# Designing a minibinder for Echinococcus eukaryotic translation elongation factor 1

Target sequence: MVSADLETLNILSLENPSLRATNDYEKALTYQYLEWKQKFVGFSGNKANQKSQLTALSEDLMSRVFLTGNSLKGIDIVIARCIEDHLFGMSFDEKEKLCGALRWYTLVQKLYPSLMFVPFQRTKIY

Starting binder sequence: SSEWEKKVIKMANTGAGNLREVLEEVAENAEDPEIKELAKKGIKYYEKSYAKAMEYLLKISRIIEEKQ

Predicted complex (target, then binder):
């Protein structure tokens, strides 16, 4: 499943120990989103299924600041990198349907600026 | 340690494998009632929350390691 992703999480934790999952709850959520990533990547070429996975992610993030709770962890960075190109390519209307994910991504990107900036502002004239 | 104990420890450390199948194997084969109950709770939550089911697996792994 995720030996490369586990390696990335370990490297991130060595560079910044605050990114390490510290308890069973955070570790379990880390594994949940690694499974989510595997499924999302497995839907490459299927835009409807990938959008459905992004919707589920966004709904999770309506109730949590970060994927594992109130603190930025390595899994936030891994997932943000997984989806940054997809978010960048979306229209404003598509992004509006993913507001939990967009707020979360913007916060993670500010804290980890090597991630791509993704604009999200209203430009429609009615 | 038994085969099911090895599978639990591997999953707890790597996330690799099928969480539902590991929990089902534990529920069927563990003798300790506390471990069996934790596995059944994990199965109950599996379709609703992977993380919740994984938390039960992580608790089982600690019980196994404490007995060794």
């Amino acid at each position: 499943m995720v030996s490369a992703d586990l390696e990335t999480l370990n490297i991130l934790s060595l560079e910044n120990p605050s990114l390490r999952a510290t308890n069973d709850y955070e570790k379990a959520l880390t594994y949940q989103y690694l499974e989510w990533k595997q499924k999302f990547v497995g839907f490459s070429g299927n835009k409807a299924n990938q959008k459905s996975q992004l919707t589920a992610l966004s709904e999770d993030l309506m109730s949590r600041v970060f994927l594992t709770g109130n603190s930025l962890k390595g899994i936030d960075i891994v997932i943000a990198r997984c989806i940054e190109d997809h978010l960048f390519g979306m229209s404003f209307d598509e992004k509006e349907k993913l507001c939990g994910a967009l707020r979360w991504y913007t916060l993670v990107q500010k804290l980890y600026p090597s991630l791509m900036f993704v604009p999200f502002q209203r430009t429609k004239i009615y | 340690s038994s085969e099911w104990e090895k599978k639990v420890i591997k999953m707890a450390n790597t996330g690799a494998g099928n969480l539902r199948e590991v929990l089902e194997e534990v529920a069927e084969n563990a003798e300790d009632p506390e471990i069996k109950e934790l596995a059944k709770k994990g199965i109950k939550y599996y379709e609703k929350s992977y993380a919740k089911a994984m938390e039960y697996l992580l608790k089982i792994s600690r019980i196994i390691e404490e007995k060794q």

All structures and binding outcomes here are computed predictions, so experiments might show something different.

## Design 1

Q: In the starting binder, our current lead, Lys59 on helix 4 only grazes the target's Asp24. Would Lys59 to Glu be predicted to disrupt binding?

A: Yes, severely, and the model cannot place the binder with confidence. Swapping a positive charge for a negative one near the target's Asp24 may create repulsion. The starting binder stays the lead.

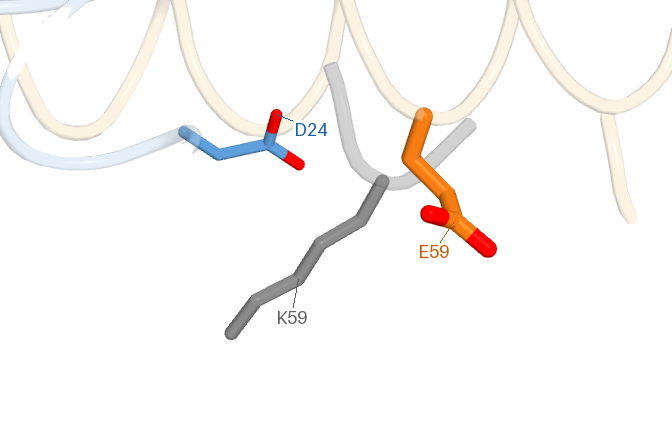
Lys59 to Glu near Asp24, with the old side chain gray, the new one orange and target residues blue. These views use one predicted model apiece and draw its polar contacts as dashes; the description keeps to bonds found in a majority of the models.

## Design 2

Q: Binder Asn13 on helix 1 has a backbone hydrogen bond with the target's Tyr31. Thr14 brushes the target's Val2, Leu6 and Tyr31, and loop residue Gly15 brushes its Tyr31 and Glu35. Do Asn13 to Glu, Thr14 to Phe and Gly15 to Tyr give the target a stronger predicted partner?

A: Yes, a far stronger one, which becomes the current lead. Tyr15 lies against the target's Tyr31, Leu34 and Glu35, and hydrogen-bonds to both the side chain and backbone of Glu35. Phe14 rests on the target's Val2, while Glu13 makes only light contacts. The two rings probably bury more surface, though the three substitutions are not tested separately.

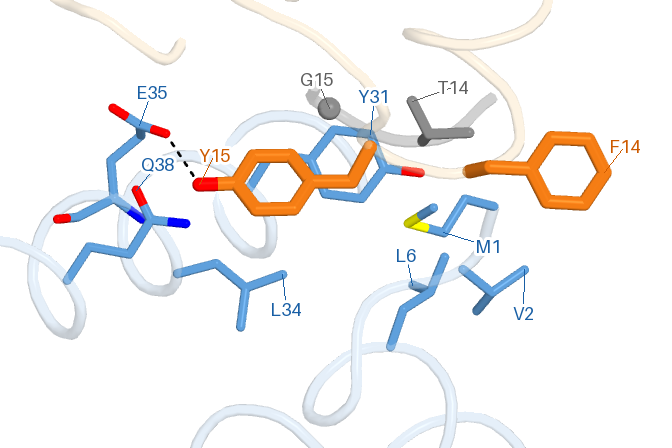
Gly15 to Tyr and Thr14 to Phe, with target Val2, Tyr31, Leu34 and Glu35.

## Design 3

Q: Binder Met11 skims the target's Tyr31, Glu55 skims its Asp24, Tyr25 and Ala28, and Leu58 presses against its Asp24 and Lys27. Do Met11 to Tyr, Glu55 to Asp and Leu58 to His reduce the binder's predicted hold?

A: Yes, greatly, and no reliable binding arrangement emerges. A polar histidine ring may fit poorly in leucine's place, but any of the three could be responsible.

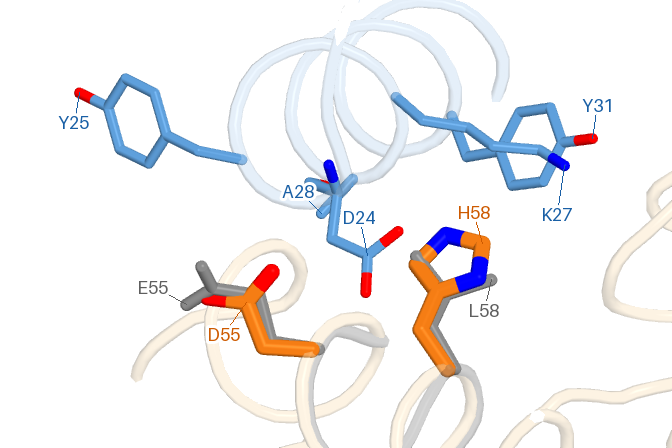
Leu58 to His and Glu55 to Asp, overlaid on the earlier pose beside target Asp24, Tyr25 and Lys27.

## Design 4

Q: Binder Ala12 has backbone hydrogen bonds with the target's Lys27 and Tyr31. Tyr15 contacts the target's Tyr31, Leu34 and Glu35, and Leu58 its Asp24 and Lys27. Would Ala12 to Ser, Tyr15 to Leu and Leu58 to Ile disrupt modelled binding?

A: Yes, badly. Ser12 keeps the backbone bonds, and Leu15 and Ile58 keep their packing partners, adding the target's Val2 and Ala28 respectively. Leucine cannot make tyrosine's hydrogen bonds to the target's Glu35, however, which may account for part of the loss.

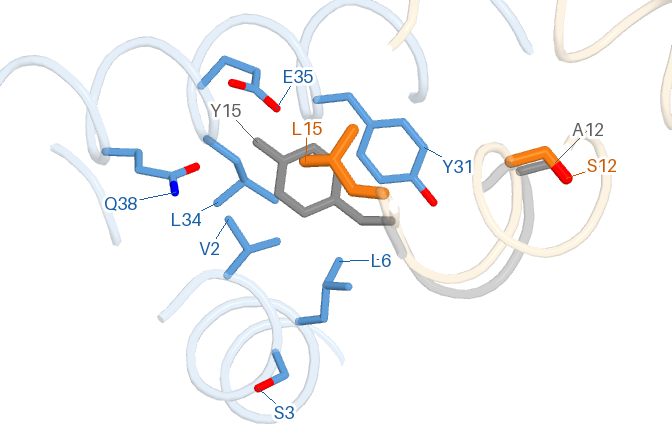
Tyr15 to Leu and Ala12 to Ser, with target Val2, Tyr31, Leu34 and Glu35.

## Design 5

Q: On binder helix 1, Met11 and Glu13 lightly touch the target's Tyr31, and Phe14 covers its Val2. Do Met11 to Asn, Glu13 to Asn and Phe14 to Ser yield a stronger predicted partner?

A: No, a much weaker one whose placement is uncertain. Losing two hydrophobic side chains could remove packing, and asparagine and serine tend to support helices less well.

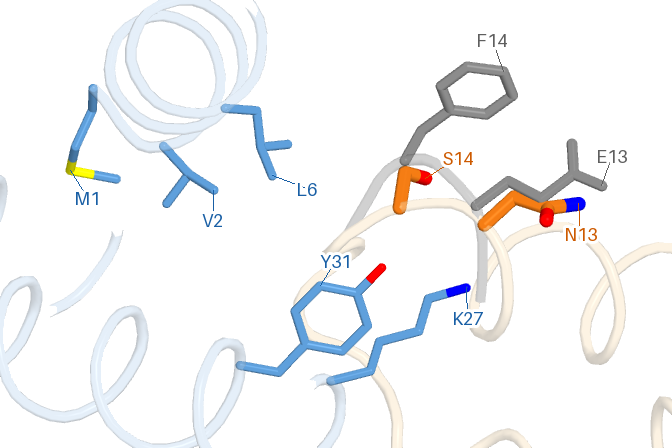
Phe14 to Ser and Glu13 to Asn, with target Val2, Leu6, Lys27 and Tyr31.

## Design 6

Q: Binder Leu58 sits against the target's Asp24 and Lys27. Does Leu58 to Arg loosen the predicted hold?

A: Yes, sharply, leaving no trustworthy model of the complex. Arginine might pair with the target's Asp24, but it also brings length and positive charge near its Lys27. The site seems to prefer leucine's shape and nonpolar surface.

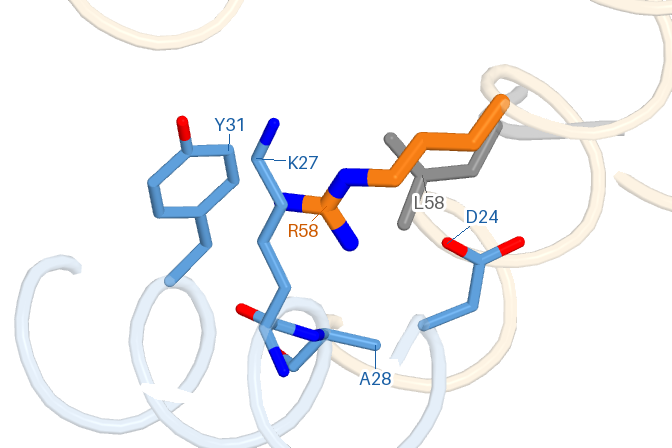
Leu58 to Arg, overlaid on the earlier pose beside target Asp24, Lys27 and Ala28.

## Design 7

Q: Binder Phe14 meets the target's Val2, loop residue Ala16 grazes its Met1, and Tyr50 on helix 4 lies along its Tyr31, Gln32 and Glu35. Would Phe14 to Trp, Ala16 to Gly and Tyr50 to Asp be expected to disrupt binding?

A: Yes, heavily, and the binder finds no convincing position. Asp50 is a plausible culprit, since it replaces a broad ring with a negative charge near the target's Glu35, but its effect is not isolated.

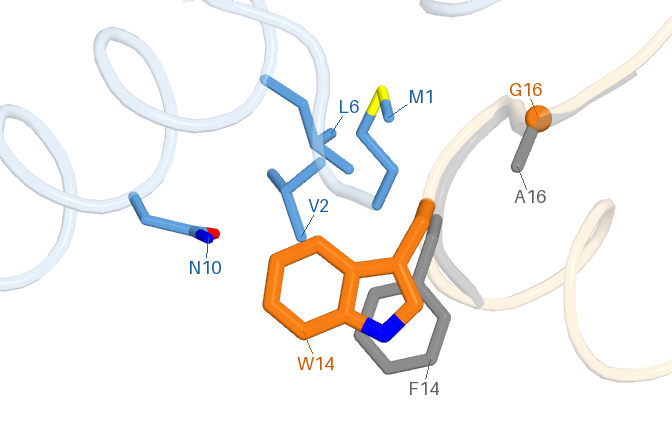
Phe14 to Trp and Ala16 to Gly, overlaid on the earlier pose beside target Met1, Val2 and Leu6.

## Design 8

Q: Binder Tyr15 nestles against the target's Tyr31, Leu34 and Glu35, hydrogen-bonding to the last. Does Tyr15 to Leu alone make a stronger predicted partner?

A: No, a far weaker one, with no dependable pose. This substitution from design 4 is therefore harmful by itself. Hydrophobicity seems insufficient here without tyrosine's flat ring and hydroxyl.

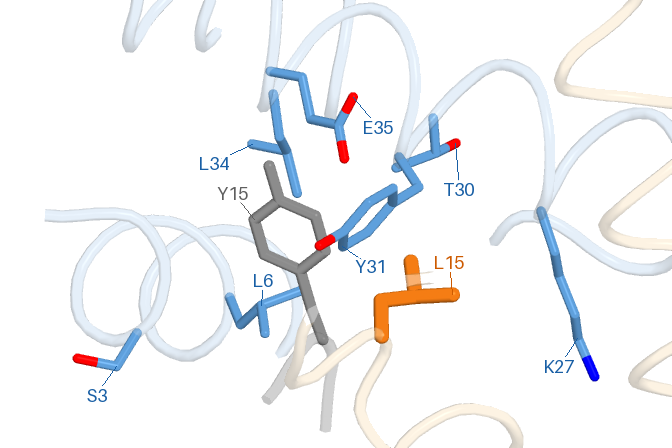
Tyr15 to Leu, with target Tyr31, Leu34 and Glu35.

## Design 9

Q: Binder Glu55 on helix 4 has only glancing contact with the target's Asp24, Tyr25 and Ala28. Does Glu55 to Tyr reduce the predicted hold?

A: No, the hold is predicted to become firmer, and this design becomes the current lead. Tyr55 settles against the target's Asp24 and Tyr25, and binder Leu58 now reaches the target's Ala28. The ring likely adds packing while removing a negative charge near the target's Asp24.

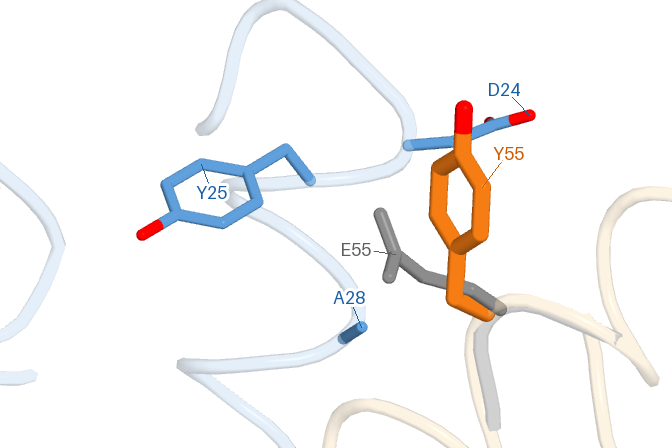
Glu55 to Tyr, with target Asp24, Tyr25 and Ala28.

## Design 10

Q: Binder Tyr50 contacts the target's Tyr31, Gln32 and Glu35. Ala51 tucks against the target's Ala28, Leu29 and Gln32, with a backbone hydrogen bond to Gln32, and Met54 covers its Ala28 and Tyr31. Would Tyr50 to Ile, Ala51 to Pro and Met54 to Ile disrupt modelled binding?

A: Yes, drastically, and the binder's position becomes doubtful. Proline lacks a backbone NH and may distort helix 4, while the branched isoleucines may fit the surface poorly.

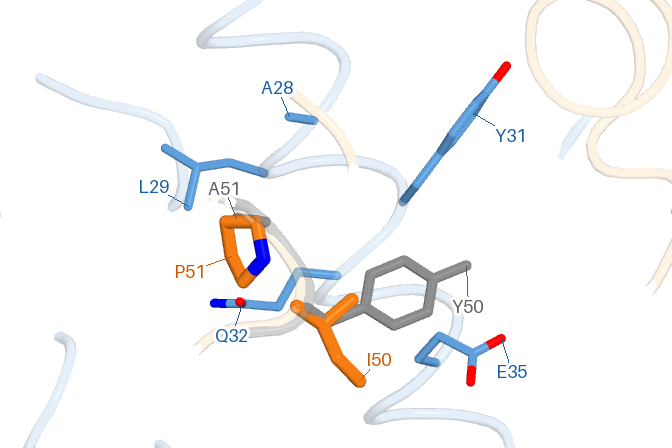
Ala51 to Pro and Tyr50 to Ile, overlaid on the earlier pose beside target Ala28, Leu29, Tyr31 and Gln32.

## Design 11

Q: Binder Ala51 and Leu58 both touch the target's Ala28, and Leu58 also meets its Lys27 and Asp24. Binder Arg62 forms a salt bridge with that aspartate. Do Ala51 to Gly, Leu58 to Asp and Arg62 to Thr give a stronger predicted partner?

A: No, a much weaker one that the model cannot dock reliably. Threonine cannot form the salt bridge, Asp58 may repel the target's Asp24, and glycine may loosen the helix.

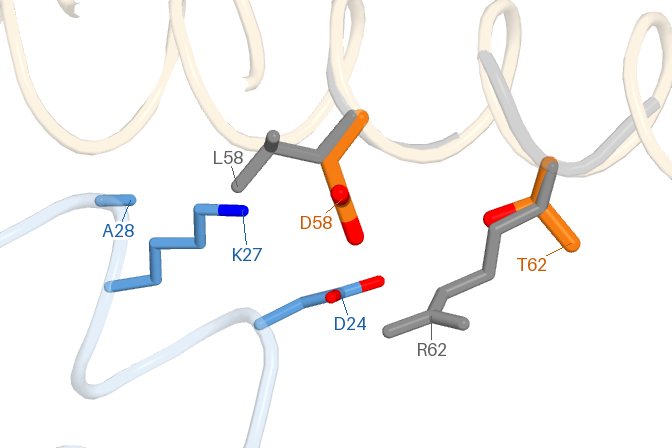
Leu58 to Asp and Arg62 to Thr, overlaid on the earlier pose beside target Asp24, Lys27 and Ala28.

## Design 12

Q: Binder Tyr15 still engages the target's Tyr31, Leu34 and Glu35. Does Tyr15 to Glu weaken the predicted hold?

A: Yes, by a wide margin. Glu15 merely brushes the target's Met1, and binder Phe14 takes up contact with the three residues tyrosine had covered. Glutamate may be repelled by the target's Glu35, and phenylalanine has no hydroxyl to restore the hydrogen bonds.

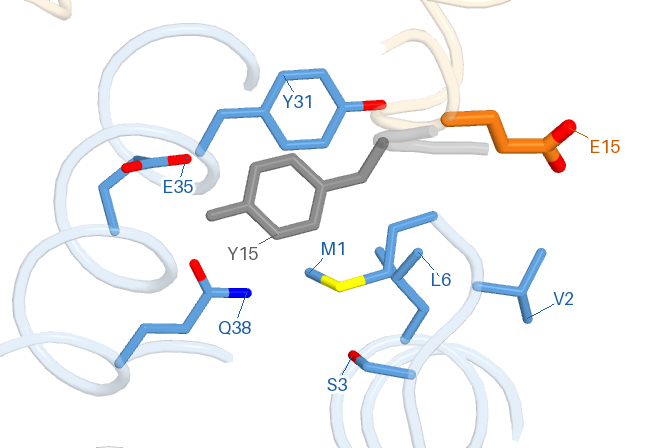
Tyr15 to Glu, with target Met1, Tyr31 and Glu35.

## Design 13

Q: Binder Leu58 contacts the target's Asp24, Lys27 and Ala28, Arg62 pairs with its Asp24, and Lys59 has no lasting contact. Would Leu58 to Val, Lys59 to Gln and Arg62 to Leu be predicted to disrupt binding?

A: Yes, severely, and the binder adopts a different pose. Val58 now meets the target's Thr106, Gln59 its Phe120, and Leu62 its Phe117 and Phe120. Losing the salt bridge and shortening residue 58 may undermine the original arrangement.

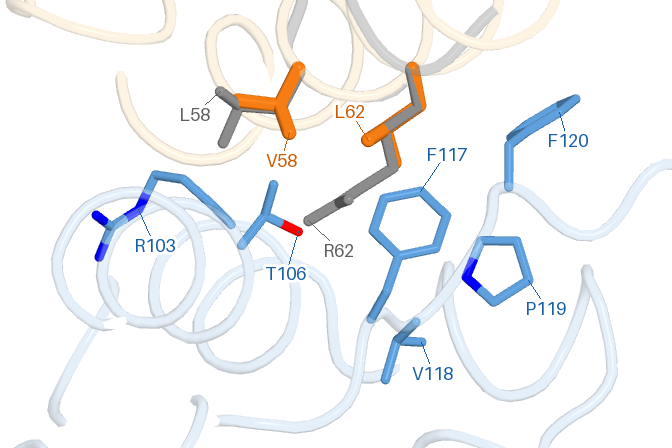
Leu58 to Val and Arg62 to Leu, with the old binder overlaid on the new pose beside target Thr106, Phe117 and Phe120.

## Design 14

Q: Binder Phe14 leans on the target's Val2 and Tyr55 on its Asp24 and Tyr25, while Lys59 makes no consistent contact. Do Phe14 to Trp, Tyr55 to Glu and Lys59 to Asn produce a stronger predicted partner?

A: No, a far weaker one with an unresolved placement. Glu55 reverses the gain from design 9. The earlier lead tolerated that glutamate, though, so the bulkier Trp14 or the lost charge at 59 probably contributes too.

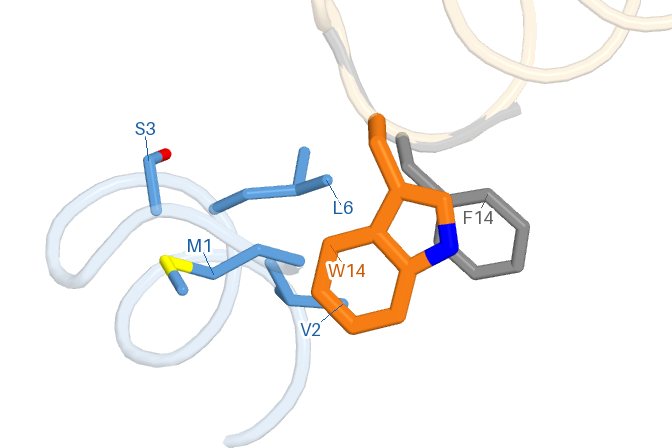
Phe14 to Trp, overlaid on the earlier pose beside target Met1, Val2, Ser3 and Leu6.

## Design 15

Q: Binder Ala12 has backbone hydrogen bonds with the target's Lys27 and Tyr31, and binder Tyr15 and Tyr50 both touch the target's Tyr31 and Glu35. Do Ala12 to Ser, Tyr15 to Leu and Tyr50 to Leu reduce the predicted hold?

A: Yes, greatly. Leu50 keeps its predecessor's contacts, but Ser12 loses steady contact and Leu15 shifts to the target's Thr30 and Tyr31. Binder Met11, Gly17 and Leu19 gain contacts with that same tyrosine. These apparently cannot make up for losing Tyr15's hydrogen bonds and ring.

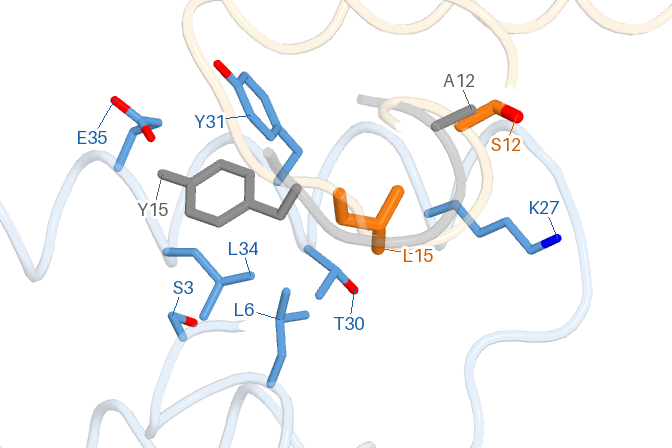
Tyr15 to Leu and Ala12 to Ser, with target Lys27, Thr30, Tyr31 and Glu35.

## Design 16

Q: In the current lead, Glu13 forms a salt bridge with the target's Lys27, Phe14 contacts its Val2, and Tyr50 spans its Tyr31, Gln32 and Glu35. Would Glu13 to Pro, Phe14 to Ile and Tyr50 to Asn disrupt modelled binding?

A: Yes, profoundly, and no credible pose results. Proline removes the charge pair and may bend helix 1, and two aromatic rings disappear as well. The individual effects cannot be separated.

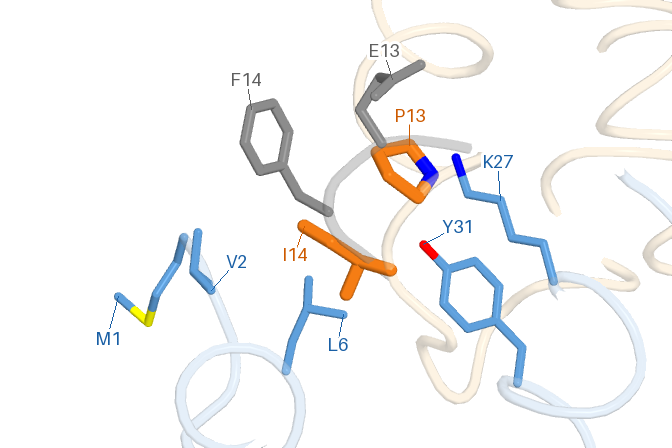
Glu13 to Pro and Phe14 to Ile, overlaid on the earlier pose beside target Val2, Lys27 and Tyr31.

## Design 17

Q: Binder Ala51 fits against the target's Ala28, Leu29 and Gln32, Met54 against its Ala28 and Tyr31, and Arg62 pairs with its Asp24. Do Ala51 to Leu, Met54 to Lys and Arg62 to Lys make a stronger predicted partner?

A: No, a much weaker one that cannot be positioned with confidence. Lys62 preserves the charge, so likelier causes are crowding by Leu51 or the charge of Lys54 on a largely nonpolar patch.

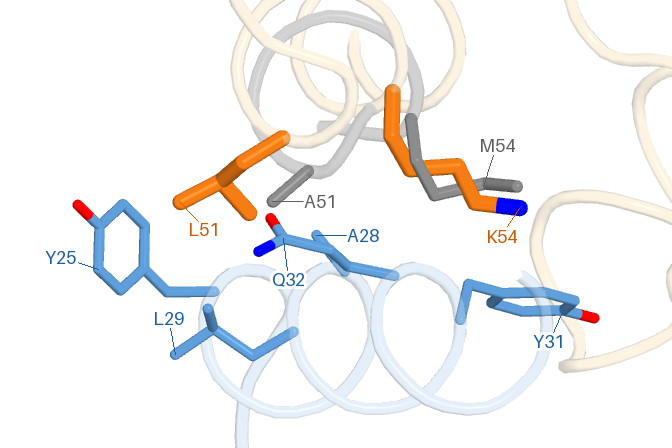
Ala51 to Leu and Met54 to Lys, with target Ala28, Leu29, Tyr31 and Gln32.

## What the target wants from a binder

Design 9 is the best overall, carrying Asn13 to Glu, Thr14 to Phe, Gly15 to Tyr and Glu55 to Tyr. It is predicted to bind far better than the starting binder, with a confidently modelled interface.

Final binder sequence: SSEWEKKVIKMAEFYAGNLREVLEEVAENAEDPEIKELAKKGIKYYEKSYAKAMYYLLKISRIIEEKQ

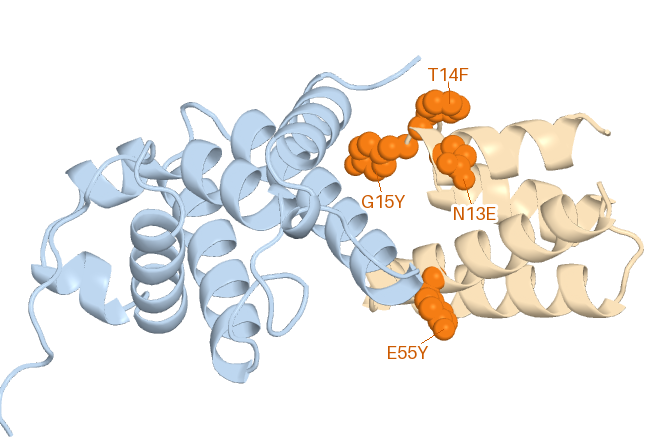
The final complex, with the target pale blue, the binder pale orange and substituted side chains as orange spheres.

The predictions favor a binder that covers the target's helical face from Asp24 to Glu35 and reaches its Val2. Single substitutions give the clearest guidance. Binder position 15 favors tyrosine, which combines packing with hydrogen bonds to the target's Glu35. Position 55 favors tyrosine over glutamate beside the target's Asp24 and Tyr25, and position 58 favors leucine over arginine.

Other preferences are inferred from contacts and grouped substitutions. At the end of binder helix 1, the models favor Ala12 with its backbone bonds, acidic Glu13 opposite the target's Lys27, and Phe14 over its Val2. On helix 4, they favor aromatic Tyr50, small Ala51 and nonpolar Met54 around the target's Ala28, Tyr31 and Gln32, with positive Arg62 facing its Asp24.

The predictions argue against acidic side chains near the target's Asp24 or Glu35, leucine at binder position 15 and arginine at 58. More tentatively, they discourage proline in the contact helices, extra bulk at 14 or 51, and charge at 54.